# An antibody Fv against the quinol monooxygenase YgiN

The Fv covered a mixed surface on YgiN, a quinol monooxygenase from Pseudomonadota: a stretch of β-strands together with neighboring helices and loops. Such a surface offers backbone groups for hydrogen bonding as well as side chains to pack against. All structures and outcomes here came from a structural model, so they are plausible predictions that have not been checked by experiment.

Target sequence: MYAVVVTFQIVPGKMGAFLPLMRENAATSQRQEDGCHRFDICTDPAHPNEVFLYELYSNRAAFDLHLTSDHFKEFDTQTTQMIAAKSVRTFQDVTT

Starting Fv: VH: QITLKESGPTLVKPTQTLTLTCTFSGFSIATDVGGSSWIRQPPGKALEWLASILREDLKYYNPSLKSRLTVTKDTSKNQVVLTMTNMDPVDTATYYCARSLQNLFDYWGQGTLVTVSS VL: DIQMTQSPSSLSTSVGDRVTITCRASQDIIYYLAWYQQKPGKAPKLLIYDATKLQSGVASRFSGSGSGTDFTFTISSLQPEDVATYFCQQAVTDEPTFGQGTKLEIK

Here is the predicted structure of the unmutated complex.
């Protein structure tokens, strides 16, 4: 299993537009990508502009397919101006 | 057009605190997406990222230097300020401010050389 | 820290030649890799971001490729104004790090 952890800082006032787009990307990824096993979207009222993702893929190649998918490209195009900061970590050893 | 200008002392004695100011034009540090970063370059050496501050007042520091660095902003003057404590001759470098967007540095000031010597 | 290692450290070649510079990350940075050009006495200039995308106003002779840990920067036909030091930089985290640089000169 290959895990991808993403932290976003969303431009203040853009969260209401961002979250529906992220939910659509997550739902489509889990539905259409055989290699996408989990796509959690985490928010916390204490950090109102932060979004945390936990994504789980079969392997790195499955994640590469996600990055080239039409639904990810559409998400990326629609959300680029809403994101103030983004940090990504990956894990090749996942115990489930 | 976005421009940045570093200002501050060019000579600092060992153990003193360095304070550098970056003044932005064409970009509002209060309202525009992105942030400001400080990067230094010792003569003939690699670039080293020091600190970043976002519009949302989120701050990030180089872990090896974190105890010596403070970054703040003065939105009324459209300025970002770097403070670096306990300066040493090895800290002699050109100091740049840059506009940062998603950890990319797309606009840079011209830099200011800071020499640390007795 | 994510360490970025460039190769070669210096390079001397002729106008019109193809130039290739490599950058290796100490861990997977996906495609979050940028390339900068720094001319003597000047601040760096962003050329390429996300491994392959040209910054606005950058000449098409510059290109980038790679993903994961191994990245390549290419000048398809070297011009006199391309004499500079080139740096890679990882942008995968909020703690960016730079390669040590590659000094490019013309014979």
């Amino acid at each position: 299993m290959y895990a991808v952890v993403v932290t976003f800082q969303i431009v203040p006032g853009k969260m209401g537009a961002f979250l529906p787009l992220m939910r659509e990307n997550a739902a489509t990824s889990q539905r259409q990508e055989d290699g996408c096993h989990r796509f959690d979207i985490c928010t916390d009222p204490a950090h109102p502009n932060e979004v945390f993702l936990y994504e789980l893929y079969s392997n790195r190649a499955a994640f590469d397919l996600h990055l080239t998918s039409d639904h990810f490209k559409e998400f990326d195009t629609q959300t680029t101006q809403m994101i103030a900061a983004k940090s990504v970590r990956t894990f090749q050893d996942v115990t489930t | 057009q976005i421009t940045l200008k570093e200002s501050g002392p060019t000579l600092v004695k060992p153990t003193q605190t360095l304070t550098l100011t970056c003044t932005f034009s064409g970009f509002s540090i209060a309202t525009d997406v992105g942030g400001s970063s400080w990067i230094r370059q010792p003569p003939g050496k690699a670039l080293e990222w020091l600190a970043s501050i976002l519009r949302e007042d989120l701050k990030y520091y180089n872990p090896s230097l974190k105890s010596r660095l403070t970054v703040t902003k003065d939105t009324s003057k459209n300025q970002v300020v770097l403070t670096m404590t306990n300066m040493d001759p090895v800290d002699t470098a050109t100091y740049y401010c840059a506009r940062s967007l998603q950890n990319l540095f797309d606009y840079w000031g011209q830099g200011t050389l800071v020499t640390v010597s007795s | 820290d994510i360490q970025m290692t460039q190769s070669p450290s210096s390079l001397s070649t002729s106008v019109g030649d193809r130039v290739t510079i490599t950058c290796r990350a100490s861990q997977d940075i996906i495609y979050y890799l940028a390339w900068y050009q720094q001319k003597p006495g000047k601040a760096p200039k962003l050329l390429i971001y996300d491994a392959t995308k040209l910054q606005s106003g950058v000449a098409s002779r510059f290109s980038g490729s790679g993903s994961g840990t191994d990245f390549t920067f290419t000048i398809s036909s070297l011009q006199p104004e391309d004499v500079a030091t080139y740096f890679c930089q990882q942008a995968v985290t909020d703690e960016p790090t730079f390669g040590q640089g590659t000094k490019l000169e013309i014979k």

Binder residues carry H: or L: for the heavy or light chain, and target residues have no prefix. Numbering is sequential along each chain and follows no antibody scheme. Each trial was built on the baseline, the best design up to that point, and compared with it.

## CDR-L1, between helix and strand

The first trial, L:I30L, changed an isoleucine nestled against F63, V88 and T90. The variant was predicted to bind the target far worse, and the leucine could not be placed reliably. The two side chains have the same size and similar hydrophobicity, so the loss probably came down to shape, with the β-branched isoleucine better matched to this junction of helix and strand.

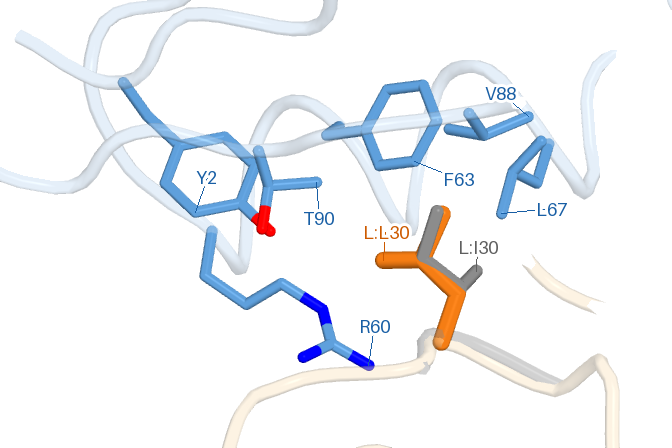
L:I30L is shown with the old side chain in gray, the new one in orange, and target residues including F63, V88 and T90 in blue. Dashes in these pictures mark polar contacts in a single prediction; the description keeps to bonds found in a majority of the models.

L:Y32L replaced a tyrosine that hydrogen-bonded to K86 and lay against V88. In the model, this sequence bound more loosely, and its geometry was uncertain. Leucine offers neither a hydroxyl nor a broad, flat ring, and either loss may have mattered. The tyrosine stayed.

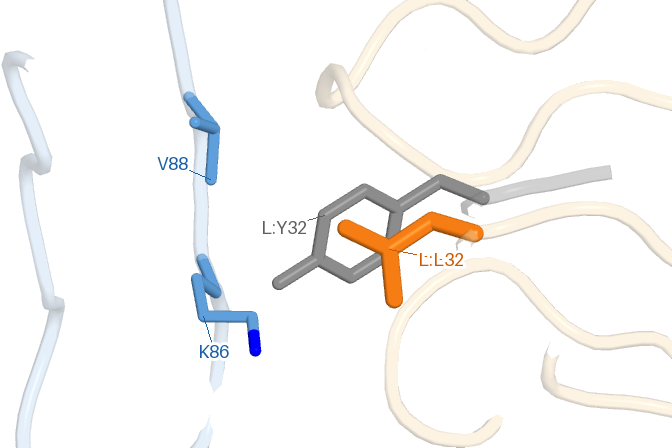
L:Y32L is shown beside target residues K86 and V88.

## The heavy-chain loops

H:L58S altered a CDR-H2 leucine resting on the strand residue Q9. Set against the baseline, its computed binding was far inferior. No dependable arrangement emerged for the serine, but it was probably too small and polar to cover Q9 as leucine had. Even a polar residue like glutamine has methylene groups worth burying.

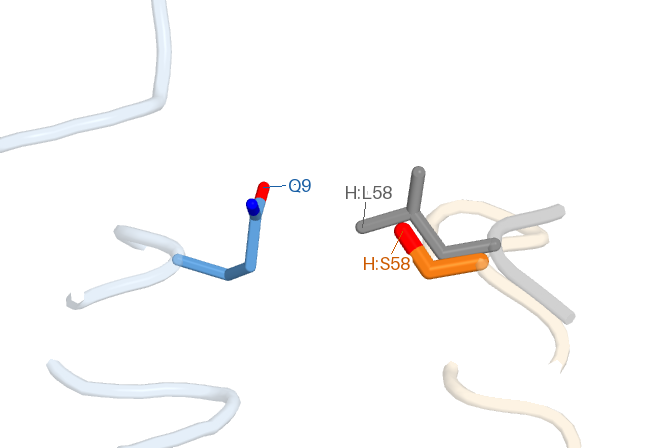
H:L58S is shown with target residue Q9.

In CDR-H1, H:V33P replaced a valine that only grazed V11, Q81 and I83. The binder bearing it was predicted to stick far better, and it became the baseline. Proline settled against V11, while H:Q102 in CDR-H3 gained packing with I83 and a backbone-to-backbone hydrogen bond with A84. Proline restricts its own backbone, so it may have held CDR-H1 in a shape that also helped seat the neighboring loop.

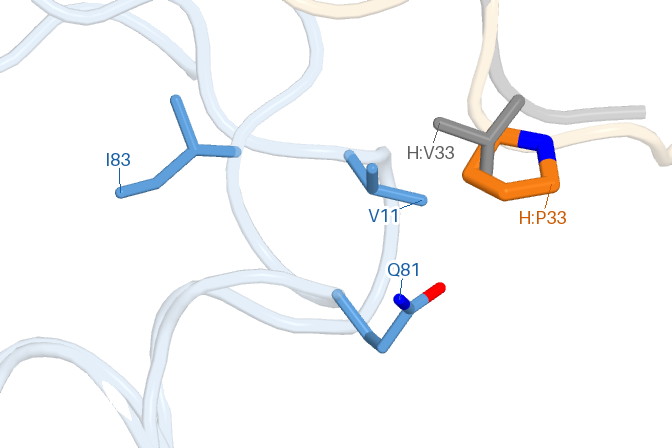
H:V33P is shown among target residues V11, Q81 and I83.

H:Q102L changed that CDR-H3 glutamine, which also hydrogen-bonded to the backbone of T80 and I83. The variant was modelled as binding far worse, with no trustworthy position for the leucine. Leucine has similar bulk but no side-chain amide, so it would likely have left those target backbone groups without a partner.

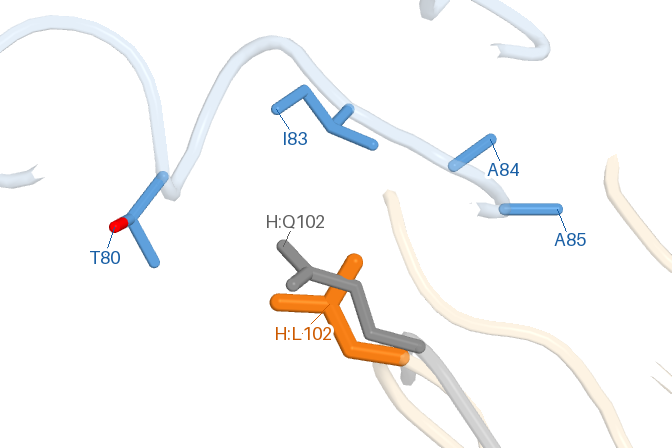
H:Q102L is shown with target residues T80, I83, A84 and A85.

Back in CDR-H2, H:E56D shortened a glutamate that leaned on P12. The resulting sequence was predicted to bind more tightly and was carried forward. Aspartate kept the P12 contact and added a hydrogen bond to N49, while across the interface L:D28 lost its hydrogen bond to Y2. A shorter side chain plausibly fitted more easily against these target loops, and the new bond need not have been the cause.

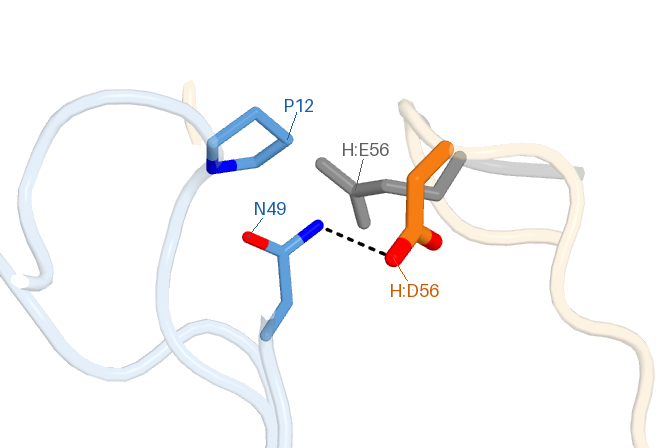
H:E56D is shown beside target residues P12 and N49.

H:G35V put a side chain on a CDR-H1 glycine that had no lasting contact with the target. Compared with the baseline, its predicted binding was superior, and the substitution was kept. The valine reached A84, the residue whose backbone paired with H:Q102. It probably filled a small gap, adding nonpolar contact beside an existing hydrogen bond.

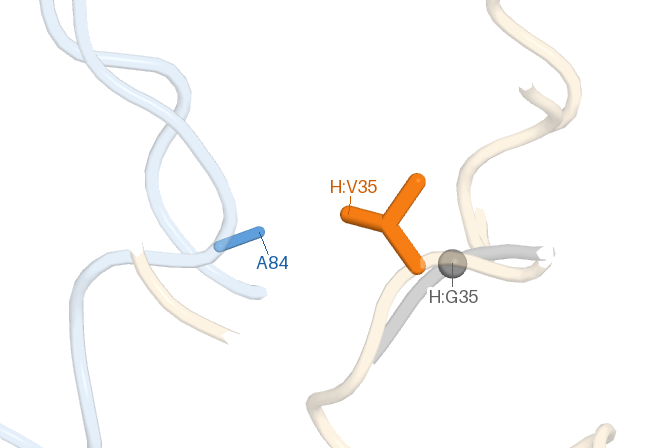
H:G35V is shown with target residue A84.

## Nonpolar contacts on both chains

L:Y31I exchanged a CDR-L1 tyrosine lying against the helix residue L67. This binder was expected to stick about as well as the baseline, which remained unchanged. Isoleucine made no persistent contact with the target, suggesting that the contact between the ring and L67 had contributed little.

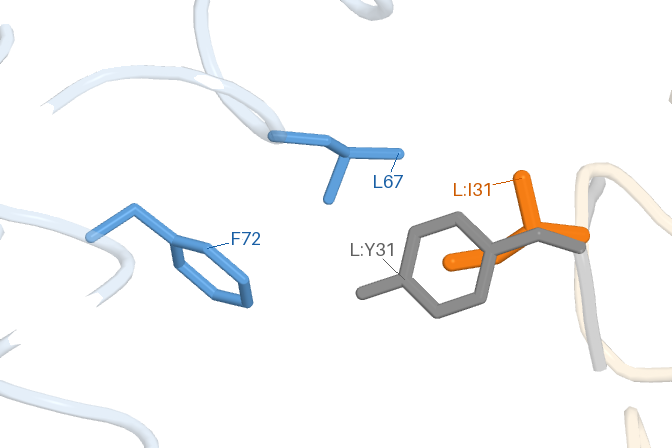
L:Y31I is shown near target residues L67 and F72.

H:P33F placed an aromatic ring where proline had met V11. The variant was predicted to bind far worse, although phenylalanine made contact with Q81 and I83 as well as V11. The contacts alone did not explain the loss. Since proline outperformed both valine and phenylalanine, its compact shape or backbone restraint probably mattered more than how much of the target it reached.

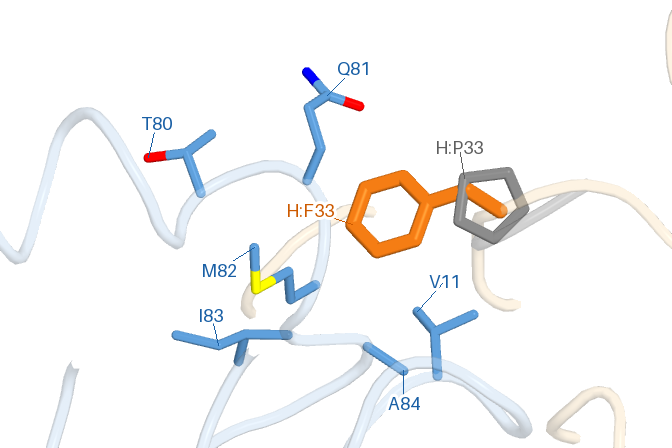
H:P33F is shown with target residues V11 and T80 through A84.

In CDR-L3, L:V92I enlarged a valine that sat against V88 and shared a backbone-to-backbone hydrogen bond with it. In the model, the sequence bound with essentially unchanged tightness, and valine was retained. Isoleucine preserved both interactions. The hydrogen bond needed no side-chain atoms, and the extra carbon was apparently accommodated without benefit.

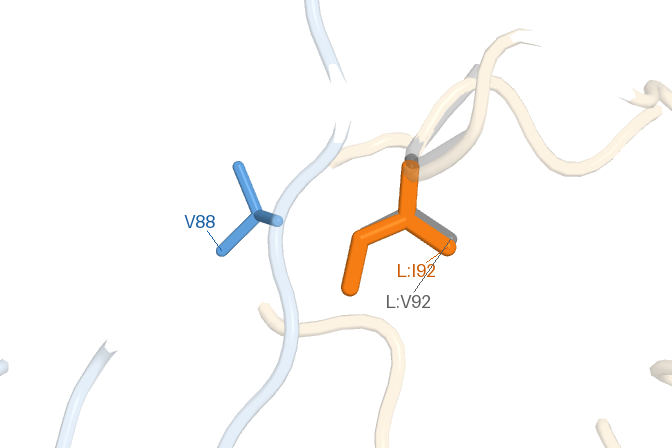
L:V92I is shown beside target residue V88.

L:I30R introduced a charge at the CDR-L1 isoleucine, which in this baseline touched F63 and V88. Its computed binding proved far inferior to that of the baseline, and the arginine's placement was unresolved. A long, charged side chain is costly to bury against nonpolar residues. Together with the leucine result, this suggested a site selective for shape and probably for hydrophobicity too.

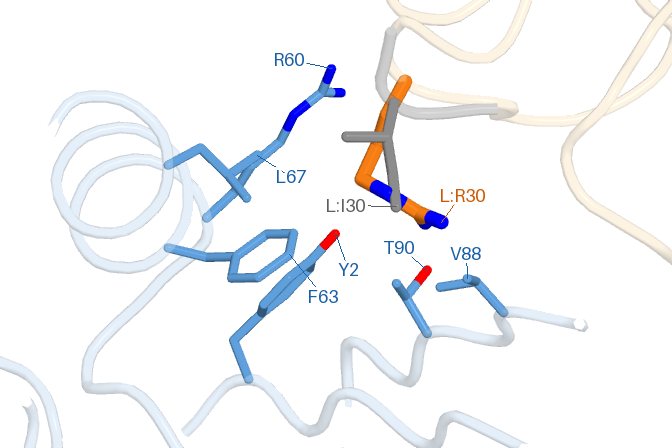
L:I30R is shown among target residues including R60, F63, V88 and T90.

## CDR-H2 and the light-chain periphery

H:D56S removed the carboxylate of the aspartate that contacted P12 and hydrogen-bonded to N49. The binder bearing it was predicted to stick about as well as the baseline, so aspartate stayed. Serine merely brushed those two residues. Neither the charge nor the N49 bond therefore seemed essential, and the earlier gain more likely came from removing the longer glutamate.

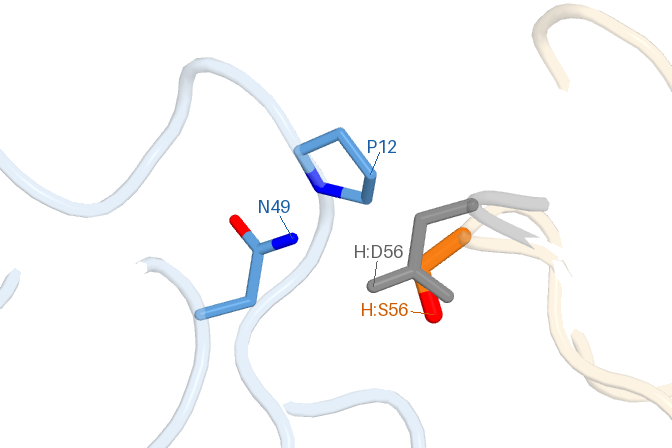
H:D56S is shown with target residues P12 and N49.

L:L33V trimmed a CDR-L1 leucine that had no stable contact with YgiN. The variant was modelled as binding about equally well and was not adopted. Valine likewise stayed clear of the target, and presumably left the loop's contacting residues much where they had been.

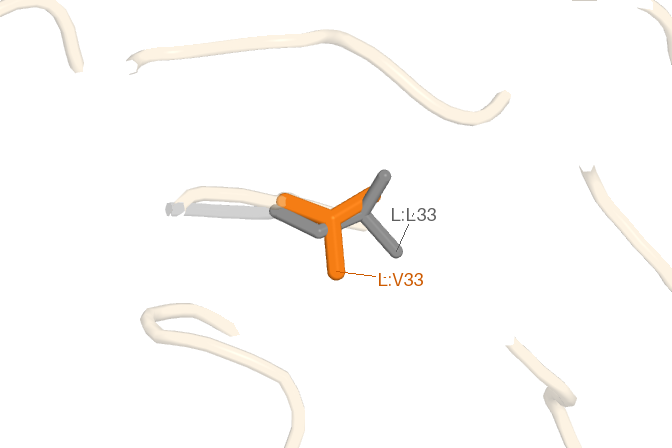
L:L33V is shown with no target residue near enough to draw.

L:D94T neutralized a CDR-L3 aspartate that made only glancing contact with K86 and S87. This sequence was predicted to bind more tightly and became the baseline. Threonine just skimmed A85, K86 and S87, so the contacts offered no clear explanation. One possibility is that aspartate had paid a price for shedding water without forming a steady salt bridge to K86 in return.

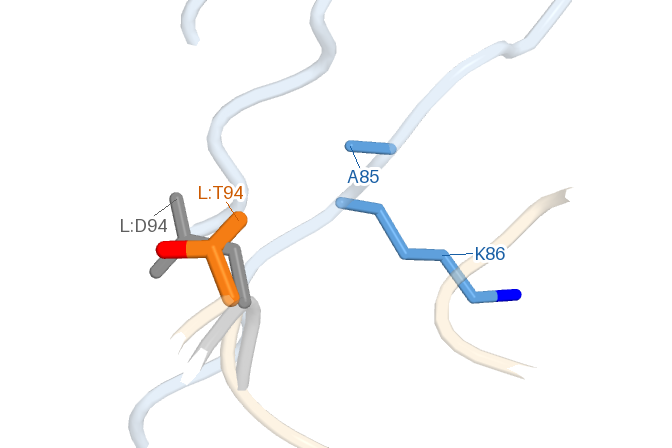
L:D94T is shown near target residues A85 and K86.

H:R55Q replaced a CDR-H2 arginine that rested against P12 and hydrogen-bonded to its backbone. Set against the baseline, its predicted binding was indistinguishable, and arginine remained. Glutamine kept the packing but lost the hydrogen bond, which suggested that the bond and the positive charge had added little.

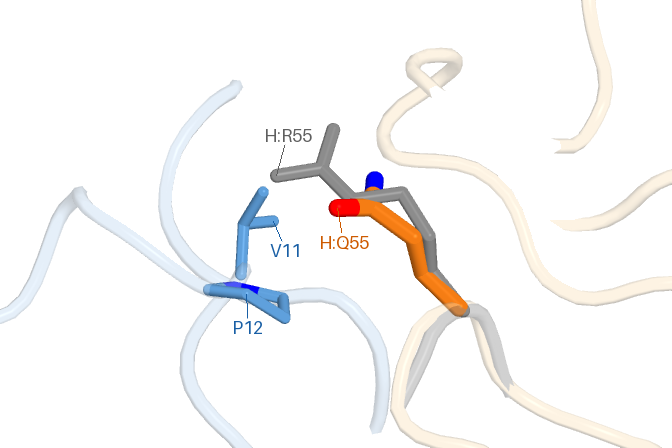
H:R55Q is shown beside target residues V11 and P12.

## The interface as a whole

The best design in the series was H:V33P+H:G35V+H:E56D+L:D94T. It was predicted to bind far better than the starting Fv, and its interface was modelled with confidence.

Final Fv: VH: QITLKESGPTLVKPTQTLTLTCTFSGFSIATDPGVSSWIRQPPGKALEWLASILRDDLKYYNPSLKSRLTVTKDTSKNQVVLTMTNMDPVDTATYYCARSLQNLFDYWGQGTLVTVSS VL: DIQMTQSPSSLSTSVGDRVTITCRASQDIIYYLAWYQQKPGKAPKLLIYDATKLQSGVASRFSGSGSGTDFTFTISSLQPEDVATYFCQQAVTTEPTFGQGTKLEIK

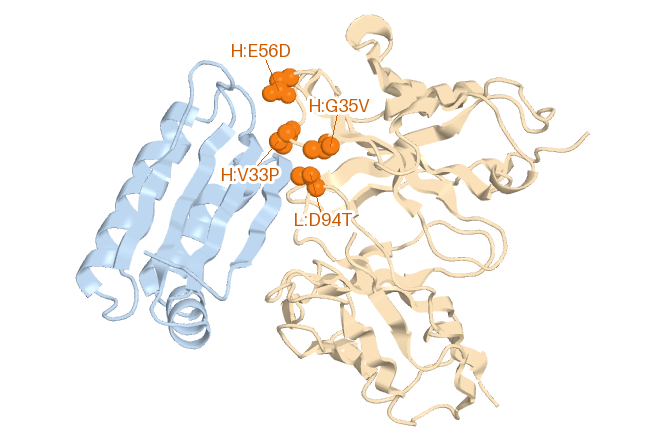
The whole final complex is shown with the target in pale blue, the binder in pale orange, and side chains that differ from the start as orange spheres.

The predictions favored a binder that followed the target strand from A84 to V88, with H:Q102, H:N103 and L:V92 hydrogen-bonding to its backbone, and packed closely on either side. The positions that appeared to carry the interface each called for a particular side chain: β-branched isoleucine at L:30 against F63, V88 and T90, tyrosine at L:32 over K86 and V88, leucine at H:58 on Q9, and a glutamine amide at H:102 reaching the T80 backbone. In CDR-H1, they favored proline at H:33 against V11 and a small hydrophobic valine at H:35 against A84.

Elsewhere, the model preferred a short side chain at H:56 and neutral threonine at L:94, while L:31, L:33, L:92 and H:55 each tolerated the one alternative tried. H:N103 and the salt bridges from L:D28 to R60 and L:K53 to D76 were never varied, so their worth remained unknown. The predictions argued against reshaping or charging L:30, stripping the ring from L:32, shrinking H:58 to a polar stub, putting a bulky aromatic at H:33, and trading the H:102 amide for a hydrocarbon.